Client: The target is an endonuclease associated protein from Haloferacaceae: MSDPHRQLSVHSLDPAALGTGDDPLDLDAAAPPGTYALVFAVPETTIEVGALGACQFPAGGYVYVGSAFGSGGLRRVLRHRRVARGEHDARHWHVDYLGGHPDVELVEVICVTDRDAECAVASELGPPAIGGFGSSDCSCKAHLTRHRDAETAASTAVSAFRGEN

My starting design is a 78-residue minibinder: NFNLTPEELKEFEDFKEMAKDDMQDFLMRSFRRGEKPSKEQMVKRLEGIAAVVSKKVMKAFIETVRKPLYKEAEKQAQ

Structure prediction before any mutation:
């Protein structure tokens, strides 16, 4: 038997399941560290993203990759969901402006516990959709990537977390 | 204190909780990779992720919150 805490455990979840009894991460009660991706369905639109100014978003599926090794752990994705649902008005992060836009829908959340995969996953997903969007603290610079549609974005992101490409 | 106006203090408090979590994340990942981030790297990290924050609020955060976070993250990563 392999060591359980060294075993990759990739979770692809409907945002509605997060923090419920159907949530294998138990985010209502637990705060495991890890890496996550947010998958958005985005119509063609222009969004004012704070200091970045007006950013053009061609229609498609968008993947935002983030990490959650702070004390709040992967519970951070619950905040992203609140923003996406219009339940939280704060706009501190670039991704808050995207996820909080009324025509943008958060359709999938992908998580892996305990693994620092942000740079590896971002590199696999391709070039940045918007220059300067999100942070870069390593050689990978593409925290937000654009894909043909949300279904393609989600499947591509899952493959990247699993190392299948 | 940094002579923050009431509006700046509200901005600081809102920013502080979000920025602490992100800075903890950044520091933990850095220490796990065997890196020791400089003050300048921590500032650049926050400047790169904060959609809107005043320079005065950023300075207040760096000078009052950063050091305890660094020590805590360094200890936790051992």
């Amino acid at each position: 038997m392999s060591d359980p805490h060294r075993q990759l455990s990739v979770h692809s979840l409907d945002p509605a399941a997060l923090g419920t009894g159907d949530d294998p991460l138990d985010l209502d009660a637990a705060a495991p560290p890890g890496t996550y991706a947010l998958v958005f369905a985005v119509p063609e639109t222009t969004i004012e993203v704070g200091a970045l100014g007006a950013c053009q978003f061609p229609a498609g599926g968008y993947v935002y990759v983030g990490s959650a090794f702070g004390s709040g752990g992967l519970r951070r994705v619950l905040r992203h969901r609140r923003v996406a649902r219009g339940e939280h008005d704060a706009r501190h992060w670039h991704v808050d402006y995207l996820g909080g836009h009324p025509d943008v829908e958060l359709v999938e959340v992908i998580c892996v516990t305990d693994r620092d995969a942000e740079c590896a996953v971002a590199s696999e997903l391709g070039p940045p959709a918007i220059g300067g969007f999100g942070s870069s603290d390593c050689s990978c610079k593409a925290h937000l990537t654009r894909h043909r549609d949300a279904e393609t974005a989600a499947s591509t992101a899952v493959s990247a977390f699993r190392g299948e490409n | 204190n940094f002579n923050l106006t009431p509006e700046e203090l509200k901005e600081f408090e809102d920013f502080k909780e979000m920025a602490k979590d992100d800075m903890q994340d950044f520091l933990m990942r850095s220490f796990r990779r065997g890196e020791k981030p400089s003050k300048e790297q921590m500032v650049k990290r926050l400047e790169g992720i904060a959609a809107v924050v005043s320079k005065k609020v950023m300075k207040a955060f760096i000078e009052t919150v950063r050091k305890p976070l660094y020590k805590e993250a360094e200890k936790q990563a051992q």

Where does it sit?

Consultant: On a site made mostly of loops. The target offers aromatic Phe69, His92 and Trp93, basic Arg76 and Arg79, and acidic Asp116, Glu118 and Asp137. The binder meets them with its first two helices and the following loop. All structures and binding outcomes here are computed, not measured.

Client: Is the M18D design a tighter or a looser binder than the start?

Consultant: Much tighter, by prediction. In helix 1, Met18 rests against the target's His92 and Trp93. Aspartate keeps both contacts, hydrogen-bonds to His92 and forms a salt bridge with target Arg79, so complementary charge probably helps. This becomes the template, the best design so far, on which further edits are made.

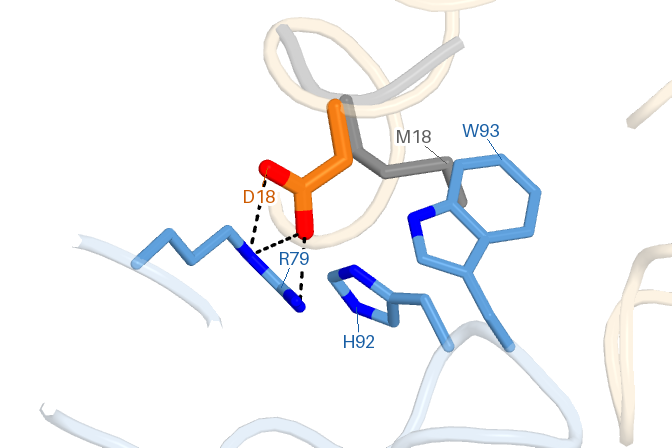
M18D, with the old side chain gray, the new one orange, and target Arg79, His92 and Trp93 blue. Here and below, any dashes link polar atoms that lie close in one sampled model; only those that persist from model to model count as bonds in the text.

Client: Is binding better after D25E, or not?

Consultant: It's predicted to be far worse. Asp25, in helix 1, hydrogen-bonds to target Ser67 and the backbone of Ala68 and Phe69. Glutamate loses those bonds and brings its charge near target Glu118. It seems too long for this spot, and Asp25 stays.

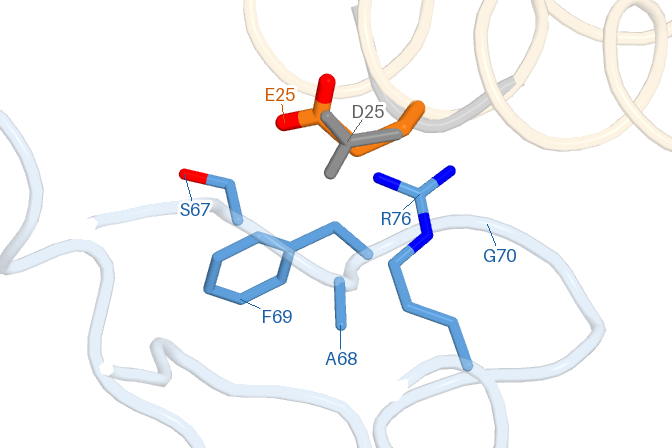
D25E beside target Ser67, Ala68 and Phe69.

Client: Should the A50G design keep, gain or lose binding?

Consultant: It's expected to gain, and it becomes the template. Either residue in this binder loop only grazes target His92, Trp93 and His94, so direct contacts don't explain the gain. Glycine's flexibility may let the binder settle differently: its Asp22 gains a salt bridge with target Arg76.

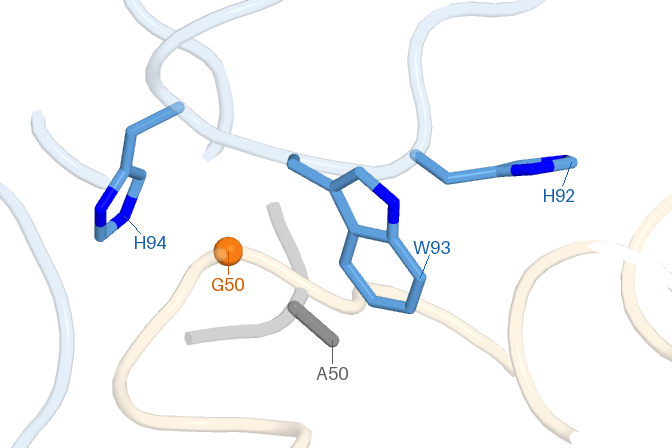
A50G near target His92, Trp93 and His94.

Client: Is it true that Q24E leaves binding unaffected?

Consultant: Yes, essentially, in the prediction. Both residues hydrogen-bond from helix 1 to target Ser71's side chain and backbone, and the charge adds nothing evident. The template keeps Gln24.

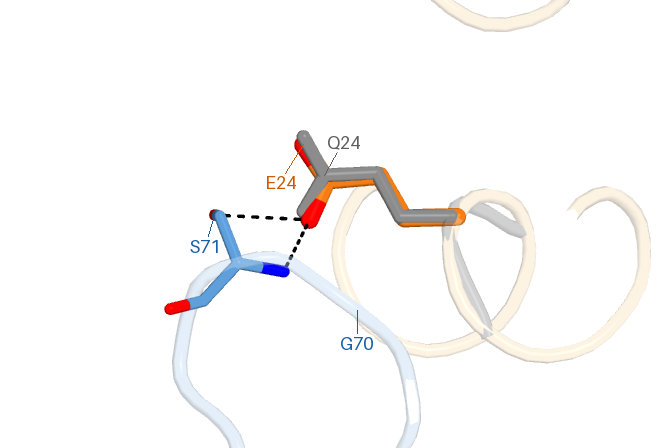
Q24E beside target Gly70 and Ser71.

Client: Do D14N, R33K and L46P together make binding tighter or looser?

Consultant: Much looser, as modelled, so none is kept. Binder residue 14 retains its backbone bond to target His92, and Lys33 gains a salt bridge with target Asp116. But Leu46's contact with target Trp93 disappears, and proline may distort helix 2. No edit can be blamed individually.

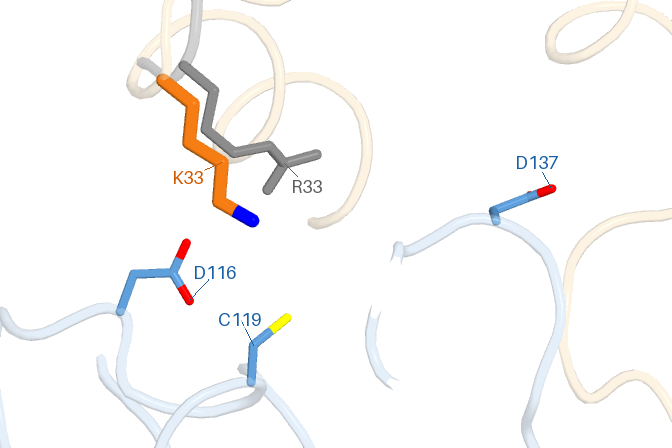
R33K with target Asp116 and Asp137.

Client: Is binding better after D25N, F26I and R33H?

Consultant: No, it's predicted to be worse, and the template stands. Asn25 still hydrogen-bonds to the target's Ser67 to Phe69 stretch, and residue 33 remains peripheral. Ile26 loses the phenylalanine's contact with target Asp137, a possible cause that this combination doesn't isolate.

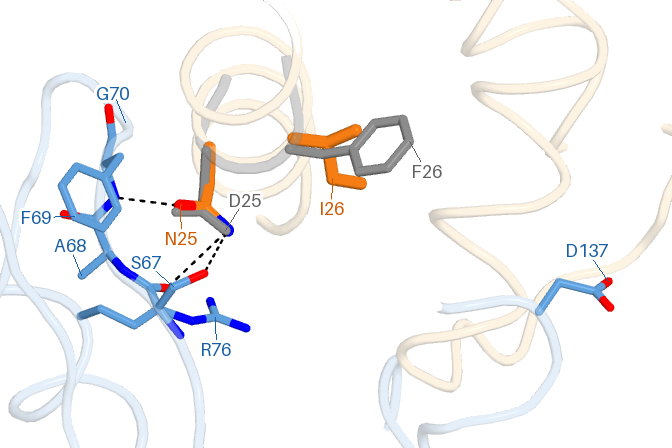
D25N and F26I with target Ser67, Phe69 and Asp137.

Client: With Q24N, D25I and M28L, is binding kept, gained or lost?

Consultant: A large loss is expected, so the template is unchanged. Asn24 trades its bonds with target Ser71 for one to Phe69's backbone, while Leu28 loses methionine's contact with that phenylalanine. Ile25's side chain cannot hydrogen-bond, which plausibly leaves polar target groups without a partner.

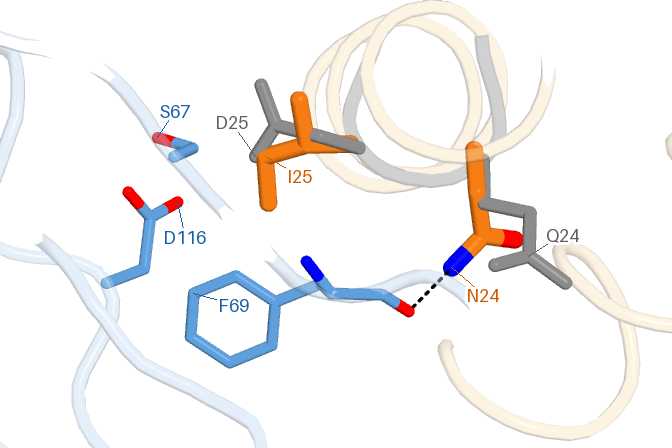
D25I and Q24N near target Ser67, Phe69 and Asp116, with the old binder laid onto the new pose.

Client: Does M28V leave binding unaffected?

Consultant: No, predicted binding rises, and Val28 joins the template. Met28 lies against target Phe69, which the shorter valine hardly reaches. The benefit may be indirect: along helix 1, Asp21 gains a bond to target Gly72's backbone, and Asp22 and Gln24 gain contact with target Trp93 and Gly70, respectively.

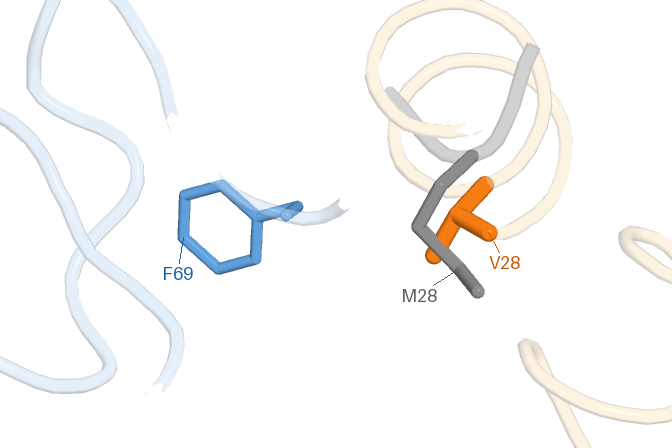
M28V beside target Phe69.

Client: Is the A19G design tighter or looser than the template?

Consultant: Neither; computed affinity is about the same. Glycine gives up most of alanine's contact with target Trp93, while the binder's neighbouring Asp18 gains contact with that ring, perhaps compensating. The template stays.

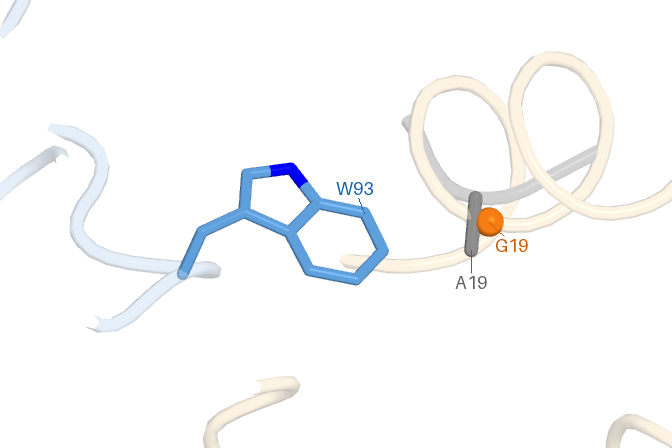
A19G beside target Trp93.

Client: Does F15T improve binding, or not?

Consultant: No, the prediction is far worse, and Phe15 stays. From helix 1, its ring lies against target His92 and Trp93, whereas threonine reaches only His92. Binder Leu46 also loses Trp93, suggesting that the large ring supports the surrounding hydrophobic packing.

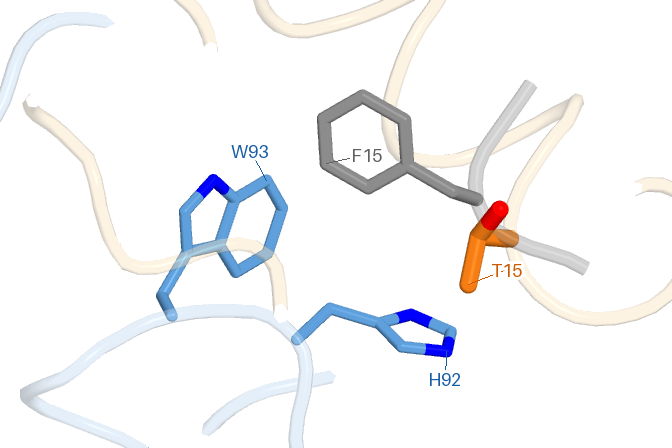
F15T with target His92 and Trp93.

Client: Would D21T, L46W and Q76W keep, gain or lose binding?

Consultant: They're expected to lose a great deal, and are dropped. Thr21 lacks aspartate's bonds to the target backbone at Ser71 and Gly72. Trp46 loses leucine's contact with target Trp93, and Trp76, in helix 3, loses glutamine's bond to target Phe69's backbone. Any of these could contribute.

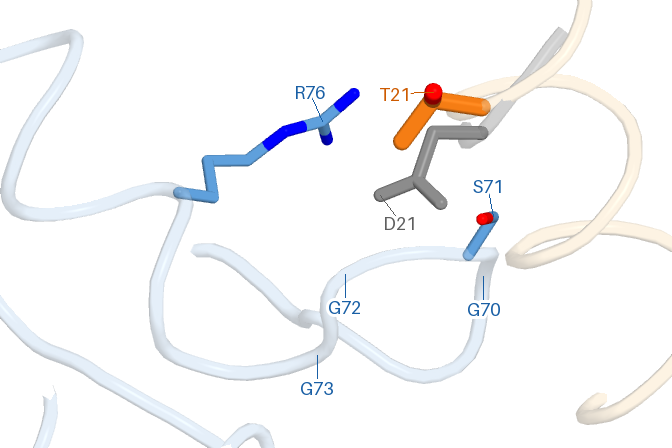
D21T near target Gly70, Ser71, Gly72 and Arg76.

Client: Is binding unaffected by D14T, A19Y and D22F?

Consultant: No, modelled binding drops sharply, so the template stands. Residue 14 stays marginal. Tyr19 engages target His92 and Trp93, but binder Phe15 loses both, which suggests crowding. Phe22 keeps contact with Trp93 but gives up aspartate's salt bridge with target Arg76.

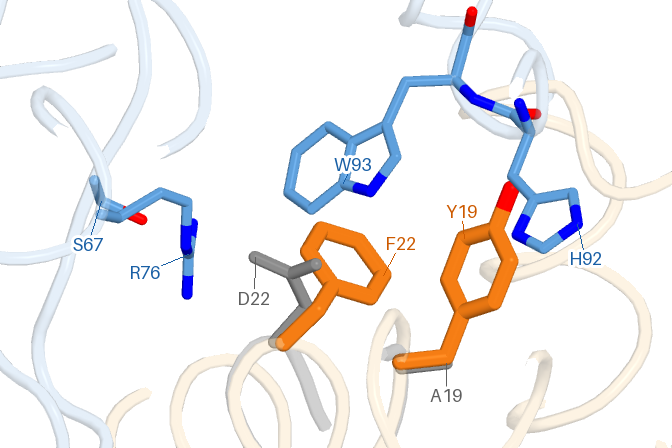
D22F and A19Y with target Arg76, His92 and Trp93.

Client: Is the design with A19G, D21E and D22L tighter or looser?

Consultant: Tighter, by prediction, and it becomes the template. Glu21 keeps the bond to target Gly72's backbone and bonds to Ser71's side chain instead of its backbone. Leu22 replaces the salt bridge with packing against target Arg76, still touching Trp93. A19G alone is neutral, so extra reach at 21 or hydrophobic contact at 22 may matter, though their shares are unknown.

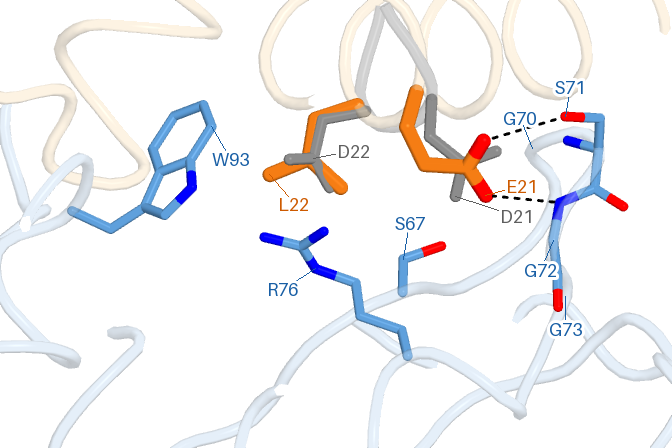
D21E and D22L with target Ser71, Gly72, Arg76 and Trp93.

Client: Is binding better after D14T alone?

Consultant: Not better; it's predicted to be about the same. This helix 1 residue bonds to target His92 through its backbone, which threonine does too. Asp14 stays.

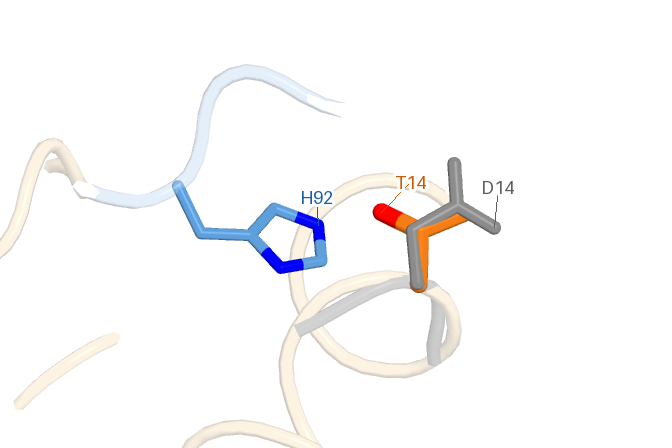
D14T beside target His92.

Client: Should D25S keep, gain or lose binding?

Consultant: It's expected to keep it. Serine retains the bond to target Phe69's backbone but loses those to Ser67 and Ala68. Binder Val28 and Arg29 gain contact with target Phe69 and Glu118, respectively. A small polar residue apparently suffices without a charge. The template keeps Asp25.

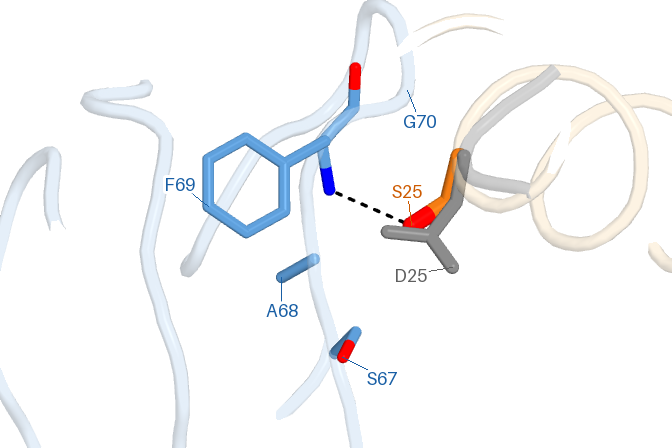
D25S beside target Ser67, Ala68 and Phe69.

Client: Which design ranks best overall?

Consultant: The one carrying M18D, A19G, D21E, D22L, M28V and A50G. It is predicted to bind far better than the start, with a confidently modelled interface: NFNLTPEELKEFEDFKEDGKELMQDFLVRSFRRGEKPSKEQMVKRLEGIGAVVSKKVMKAFIETVRKPLYKEAEKQAQ

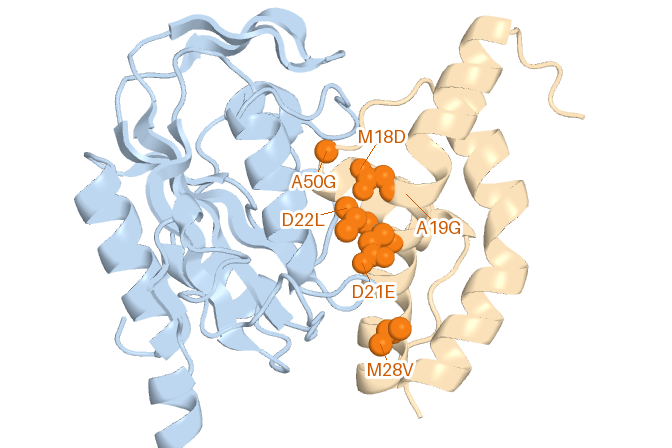
The whole final complex, with the target pale blue, the binder pale orange and side chains that differ from the start as orange spheres.

Client: What does this target want from a binder?

Consultant: The predictions favor hydrophobic cover for target Trp93, from binder Phe15, Leu22, Leu46, Ile49 and Val52, beside an aspartate at 18 that pairs with target Arg76 and Arg79. They favor hydrogen-bonding side chains at binder 21, 24 and 25, facing the target's Ser67 to Gly72 stretch, with 25 kept small. Valine suits binder position 28 and glycine suits 50, while binder Arg29, Arg33 and Arg45 meet the acidic patch at target Asp116 and Glu118.

They argue against lengthening binder Asp25 to glutamate or shrinking Phe15 to threonine. Isoleucine at 25, aromatics at 19 and 22, and proline or tryptophan at 46 also look risky, though that evidence comes only from combined edits.